# Mutating a minibinder against a BLUF protein

The target is a BLUF (sensors of blue light using FAD) protein from Pseudomonadota.

Target sequence: MGNNLLECFLYQSKLAPGVDATCVAQIVKTARAFNEKAQITGILVFDGEVFCQYIEGPSYQVQNLITLLTRDPRHVNFTPLLQLHRQPYRRFSKWTMAYHLVDDAEVLEGIGSGPGEFALEKLQQLIPQLDTD

Starting binder sequence: EEEEEEEEEAEEDAITARVKLIQLRRRLPKGSTMTVTRYRLRRDGRPFTRFDVRINGRPYVMEADGGKITFEPAQ

Computed backbone of the complex, before any changes:
Amino acid sequence: MGNNLLECFLYQSKLAPGVDATCVAQIVKTARAFNEKAQITGILVFDGEVFCQYIEGPSYQVQNLITLLTRDPRHVNFTPLLQLHRQPYRRFSKWTMAYHLVDDAEVLEGIGSGPGEFALEKLQQLIPQLDTD
Amino acid sequence: EEEEEEEEEAEEDAITARVKLIQLRRRLPKGSTMTVTRYRLRRDGRPFTRFDVRINGRPYVMEADGGKITFEPAQ
């Protein structure tokens, strides 16, 4: 019972000044490899400036990844939006790291100032459009 | 296995190219239009990605191939 329960975490951040945004491809590649081993699934959204990421998996692994994310110098303004404990099922079970690159800043506009549940719902609405299929 | 690595490299190239286009869009003046159409193609049996781009009606081609990204006006 408890071994199947998941930690879920959602945050927003901004690409650090001076960091070349082409690092996004490397971020996706390395995140997929790490998440597969850690049994983490989720989605990364990037609109050219702002990252929004949701992760879910075993509590220890999610906590470890949160620590790594807060120390990653490639982004700044790390802002937790939602953290859920003891969740019974995955929301992004098909993807060790889905990604979605948006060309309209309005997609992520307001996500950081609203309820985290609203932000998560918006990310789940992207599932039919995911490029990693 | 070699095909899997080629597909992964092509995906990484496509992500990089798409990010460059997104950042370009953000630097355009207000009221600018930008449309992008993606094509997944092959050159000498190796996958690559082409983007047909229109900026304020003017056509460009971006190609992401073998770790190299080019961006040129289309004629």

All structures and binding effects described here are computed predictions, and none has been measured.

## Trial 1

When I15W+V19I+R25K is applied, binding is predicted to weaken. The binder's Ile15 lies against target Val24, Ala25, Val28 and Tyr99, whereas tryptophan keeps only Val28 and Tyr99, perhaps being too bulky to settle in. The other two mutations preserve their contacts, but the salt bridge from binder Glu11 to target Arg32 goes. The starting design remains the parent.

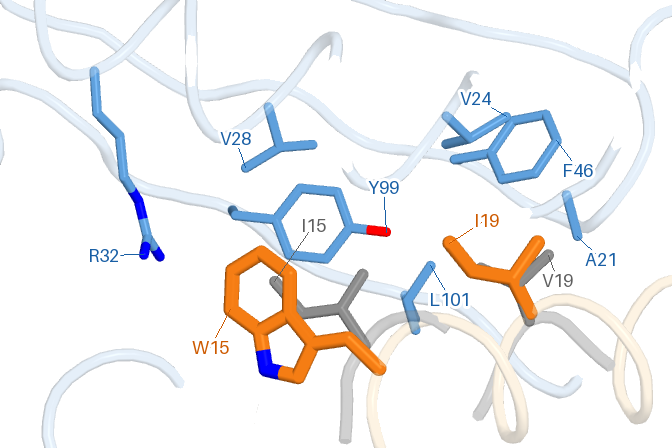
V19I and I15W near target Val24, Val28 and Tyr99, with old side chains gray, new ones orange and target residues blue. Here and below, any dashes link polar atoms that lie close in one sampled model; the text follows the consensus of the predictions, so the two can differ.

## Trial 2

Introduce E11D+T16H+R18Y+K20T and the expected result is a decline in binding. No reliable pose emerges, so we can only reason from the parent, where Glu11 pairs with target Arg32 and Arg18 with target Asp103. Aspartate shortens the reach of one, and tyrosine removes the charge of the other.

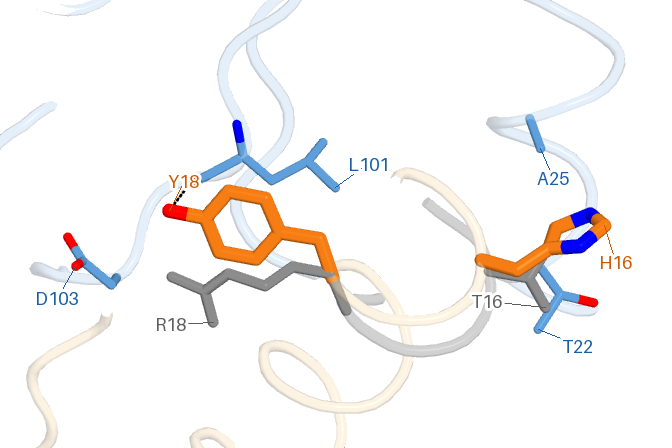
R18Y and T16H with target Thr22, Leu101 and Asp103.

## Trial 3

With E11M+R25E+R26N, the modelled hold on the target is looser. Met11 still touches target Arg32 but cannot form a salt bridge. The binder's Arg26 pairs with target Asp47 and Glu49, while asparagine only grazes Gly48. Glu25 also puts a negative charge near this acidic region, so poorer charge matching is a plausible cause.

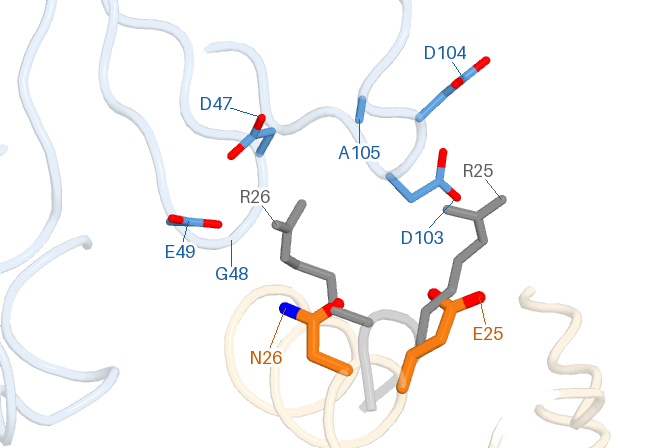
R26N and R25E with target Asp47, Gly48, Glu49 and Asp103.

## Trial 4

For E1S+E6A+E12L, the prediction is enhanced binding. Binder positions 1 and 6 make no lasting target contact before or after. Leu12 gives up glutamate's salt bridge to target Lys29, but rests against both that lysine and Ala25. Nonpolar packing may be worth more here than an exposed ion pair, though the mutation is not tested alone. All three carry forward in the new parent.

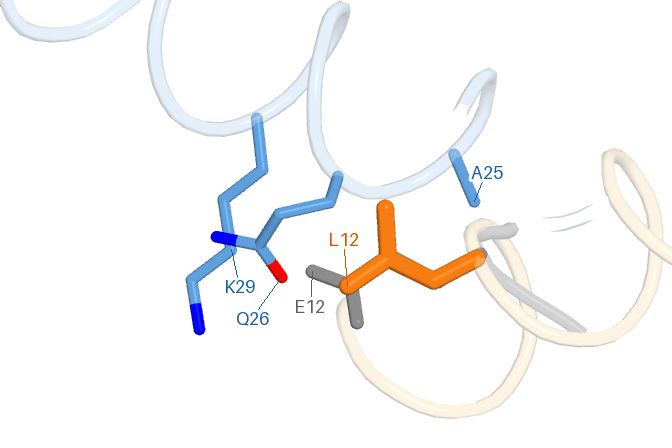
E12L with target Ala25, Gln26 and Lys29.

## Trial 5

Here we examine E9Q+I22L+R54T, and predicted binding is greatly diminished. Only binder position 22 touches the target, where leucine keeps Leu101 and Asp103 and trades Val102 for Asp47 and Gly48. Elsewhere, the binder loses hydrogen bonds from Glu11 to target Tyr99 and from Gln23 to the target's Gly48 backbone. These shifts do not clearly explain so large a drop.

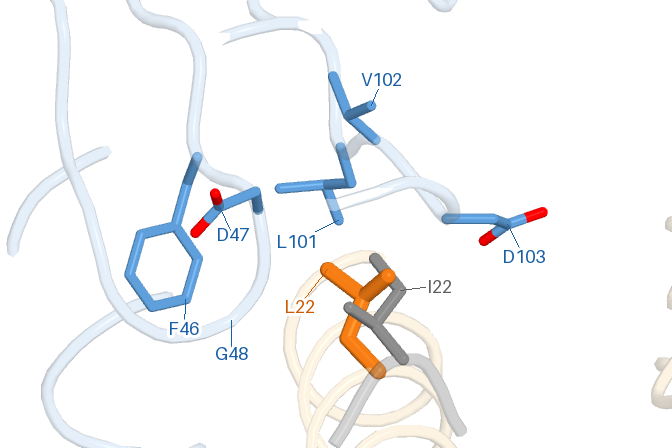
I22L with target Asp47, Gly48, Leu101, Val102 and Asp103.

## Trial 6

In terms of predicted binding, L12E+I15M+I22F is a long step backward from the parent. The complex cannot be modelled with confidence. Glu12 undoes the leucine introduced in trial 4, while Met15 and Phe22 replace compact, branched side chains that both contact target Leu101. The nonpolar fit may suffer at any of these positions.

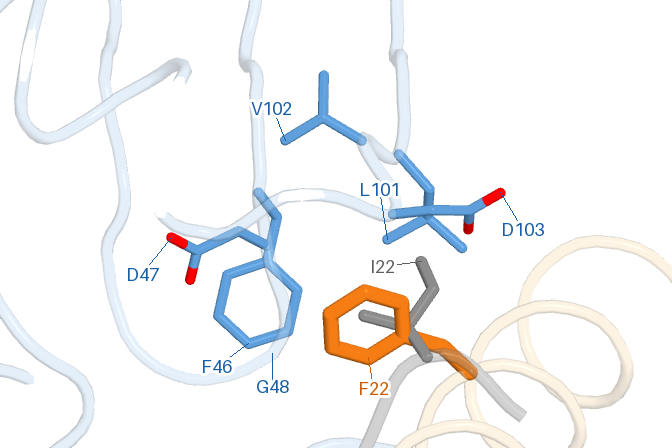
I22F with target Phe46, Leu101, Val102 and Asp103.

## Trial 7

When E8Q+R25Q+R26Y is applied, modelled binding weakens sharply. There is no dependable pose to inspect. In the parent, Glu8 only brushes target Lys29, but Arg25 lies against target Asp103 and Arg26 forms salt bridges with target Asp47 and Glu49. Removing both positive charges beside these acidic loops seems the likelier problem.

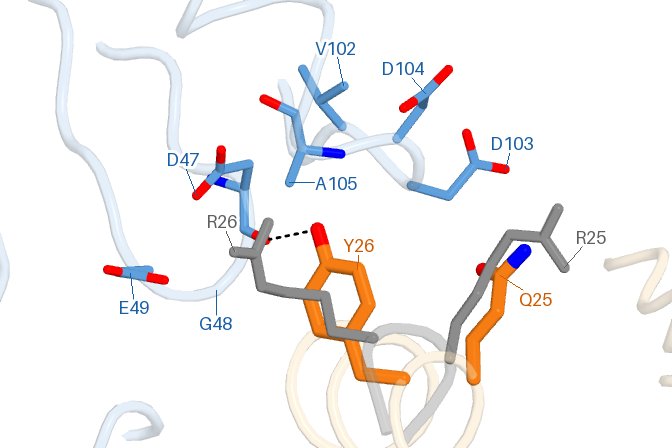
R26Y and R25Q with target Asp47, Glu49 and Asp103.

## Trial 8

Introduce E8D+E11Y+L12R+R18Y and you get a predicted decline in binding. The binder's Asp8 gains a salt bridge to target Lys29, but Arg12 brings a like charge close to that same lysine. Tyr11 and Tyr18 give up the ion pairs with target Arg32 and Asp103, with Tyr18 moving to target Tyr99 and Asp131. Binder Ile15 also loses target Val24 and Tyr99, so the new contacts apparently fail to compensate.

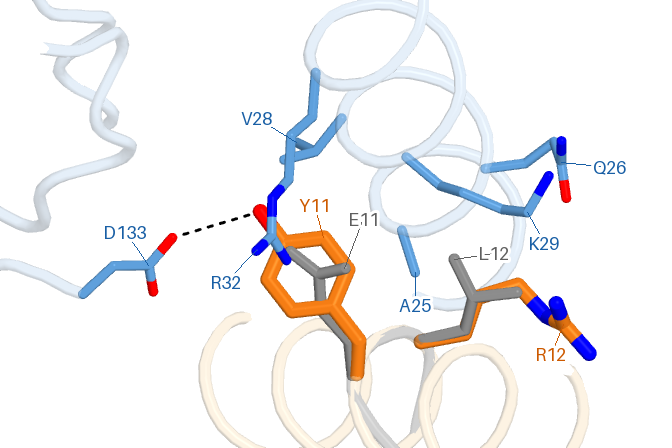
E11Y and L12R with target Lys29 and Arg32, the old binder superimposed on the new pose.

## Trial 9

With K20L+I22L+Y39H+R54T, the computed hold on the target is tighter. Binder Leu20 settles against target Thr22, which lysine hardly reached, and Leu22 contacts target Asp47, Leu101 and Asp103. Binder Arg26 gains a hydrogen bond to the Asp103 backbone, although Glu11 loses its bond to target Tyr99. His39 and Thr54 have no steady target contact.

I22L and R54T also appear in trial 5, so the different outcome points to adding K20L and Y39H, or to leaving out E9Q. Leu20 offers the most direct structural explanation, without being isolated. All four mutations pass into the new parent.

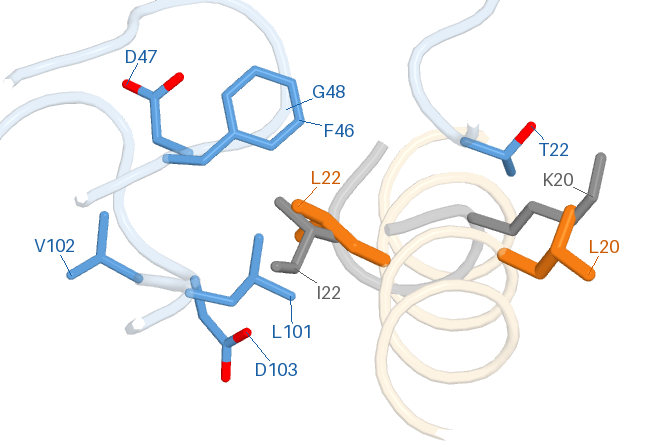
I22L and K20L with target Thr22, Asp47, Leu101 and Asp103.

## Trial 10

For E11R+L12W+L22V, the prediction is much reduced binding. Arg11 loses the salt bridge to target Arg32, as expected when an acid becomes a base. The shorter Val22 keeps target Leu101 but no longer reaches Asp47 or Asp103. Trp12 adds target Ala25 to leucine's Val28 and Lys29, yet binder Ile15 loses Val28, and Val19 and Leu20 come away from target Thr22.

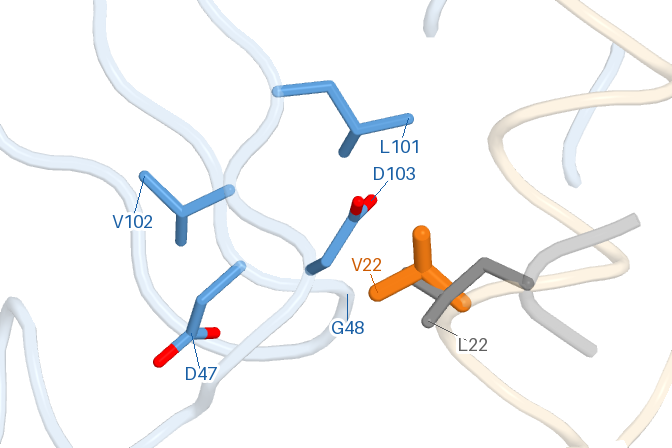
L22V with target Asp47, Leu101 and Asp103.

## Trial 11

Here we examine L12D+I15W+L20Y+L22R, which greatly diminishes predicted binding. No trustworthy pose is found. The mutations replace four aliphatic binder residues, which span the interface from target Lys29 to Leu101, with charged or bulky aromatic ones. That probably disrupts the packing, but we cannot apportion the cost.

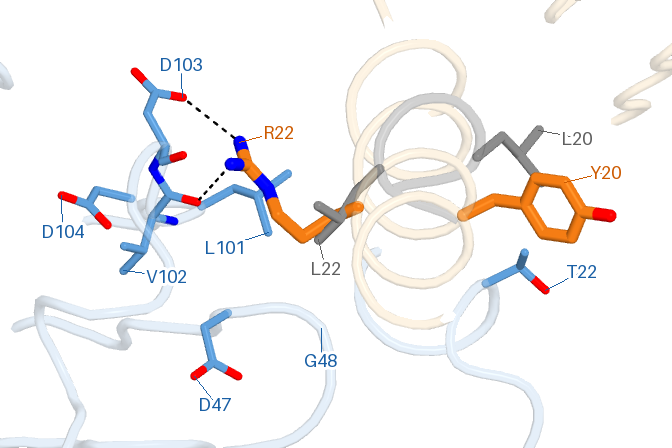
L22R and L20Y with target Thr22, Asp47, Leu101 and Asp103.

## Trial 12

In terms of expected binding, L12W+Q23N+R38W is a large step backward. The pose is too uncertain to read. The parent's Gln23 and Arg38 only skim the target, whereas its Leu12 sits against target Val28 and Lys29. That makes Trp12 a suspect, although it finds room in trial 10 and the other mutations could act indirectly.

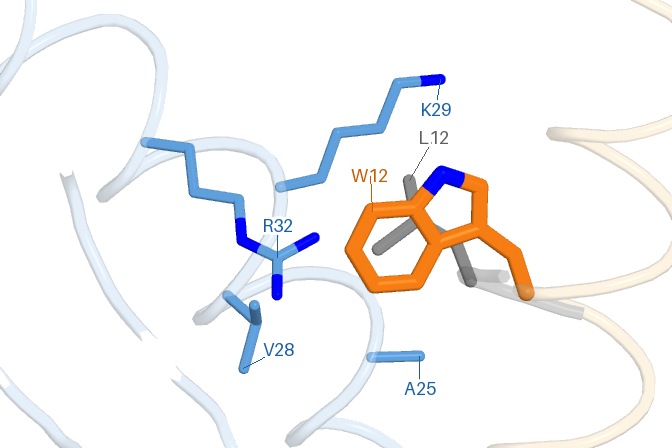
L12W with target Ala25, Val28 and Lys29.

## Trial 13

When L12F+R26Y+R38Y is applied, binding is expected to weaken greatly. Phe12 keeps leucine's partners, and Tyr38 remains peripheral. Tyr26 holds the hydrogen bond to the target's Asp47 backbone and exchanges the one to Asp103 for Ala105, adding some packing. However, binder Arg18 loses its salt bridge to Asp103. Charge pairing with these acidic loops may matter more than added aromatic contact.

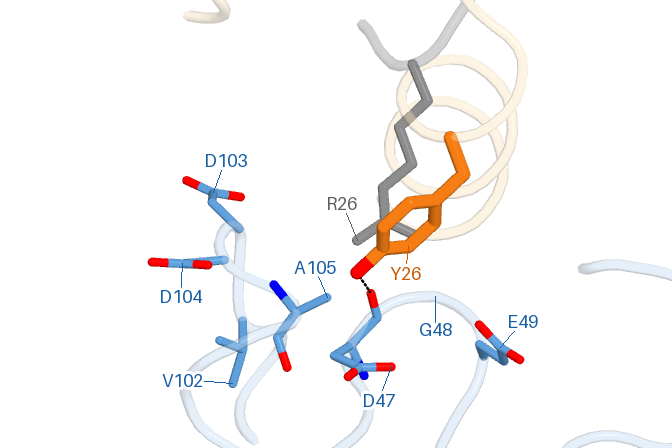
R26Y with target Asp47, Gly48, Asp103 and Ala105.

## Trial 14

Introduce L12E+I15M+R18Y+N56D and the result is a steep predicted decline in binding. Glu12 recovers the salt bridge to target Lys29 but loses Val28. Met15 keeps isoleucine's partners, and Asp56 stays off the interface. Tyr18 retains target Leu101 without pairing with Asp103, while binder Arg26 trades its backbone hydrogen bonds for a salt bridge to target Asp47. As trial 4 also suggests, an ion pair at position 12 may not replace nonpolar packing.

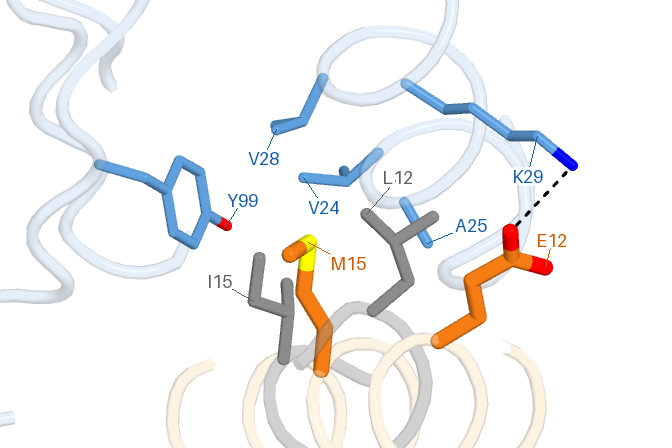
I15M and L12E with target Ala25, Val28, Lys29 and Tyr99.

## Trial 15

With E11G+I15W+R18F+R38H, the predicted hold on the target is far looser. No convincing pose results. Gly11 and Phe18 cannot make the parent's salt bridges to target Arg32 and Asp103. Glycine may also destabilize the binder's helix, and Trp15 again puts a large ring system where isoleucine fits.

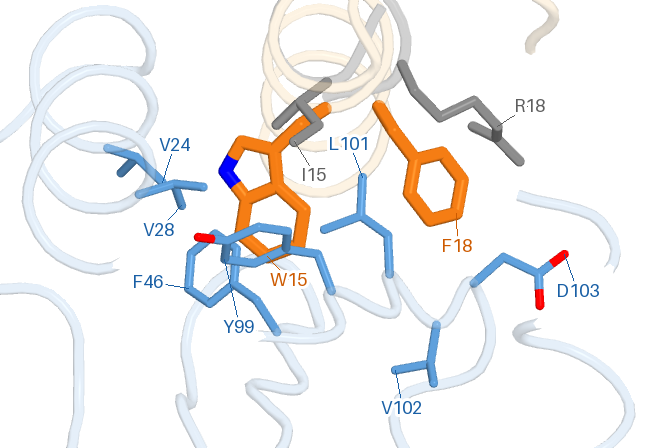
I15W and R18F with target Val28, Tyr99, Leu101 and Asp103.

## Trial 16

For I15M+L22R+G66A, the prediction is greatly reduced binding. Met15 keeps the same target neighbors, and Ala66 lies off the interface. Arg22 retains leucine's contacts and adds hydrogen bonds to the target backbone at Asp47, Val102 and Asp103. Meanwhile, binder Arg26 loses its bonds to those loops, and Arg18 its salt bridge to Asp103. The new arginine may simply compete with its neighbors for the same partners.

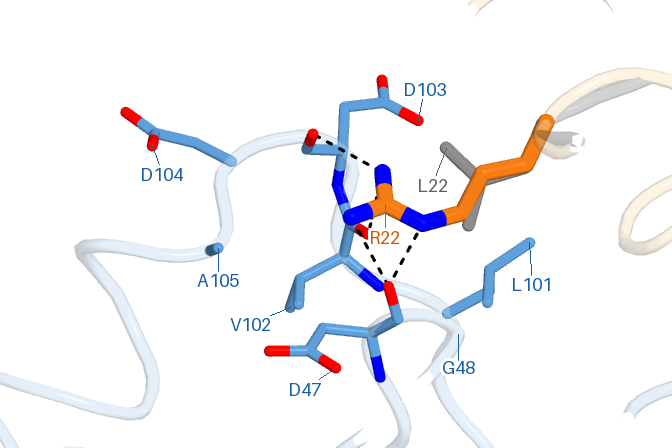
L22R with target Asp47, Leu101, Val102 and Asp103.

## The best design

The best design comes from trial 9 and carries E1S+E6A+E12L+K20L+I22L+Y39H+R54T. It has a confidently modelled interface and is predicted to bind far better than the starting design.

Final binder sequence: SEEEEAEEEAELDAITARVLLLQLRRRLPKGSTMTVTRHRLRRDGRPFTRFDVTINGRPYVMEADGGKITFEPAQ

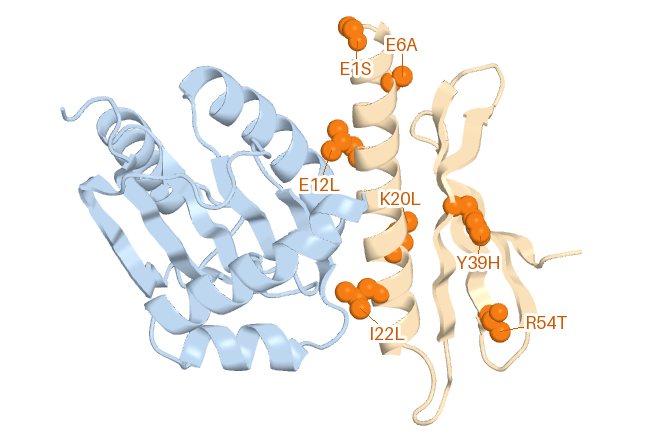
The final complex, with the target pale blue, the binder pale orange and side chains that differ from the start as orange spheres.

## What this target wants

The predictions favor a binder helix with a mostly aliphatic face and matching charges around it. Leu12 and Ile15 cover the target helix at Ala25, Val28 and Lys29, with Ile15 also reaching target Tyr99. Binder Thr16, Val19 and Leu20 gather around target Thr22, and binder Leu22 lies against target Leu101 between Asp47 and Asp103.

Around this core, they favor glutamate at binder position 11 for target Arg32, arginine at 18 for target Asp103, and arginine at 26 for the backbone of the target's acidic loops.

They disfavor removing those charges, placing aromatic or charged residues at binder position 12, putting tryptophan or methionine at 15, and using valine, phenylalanine or arginine at 22. Extra contacts appear to be of little use when they displace a neighbor's. Every trial combines several mutations, so these preferences are inferred from patterns and remain unproven for any single residue.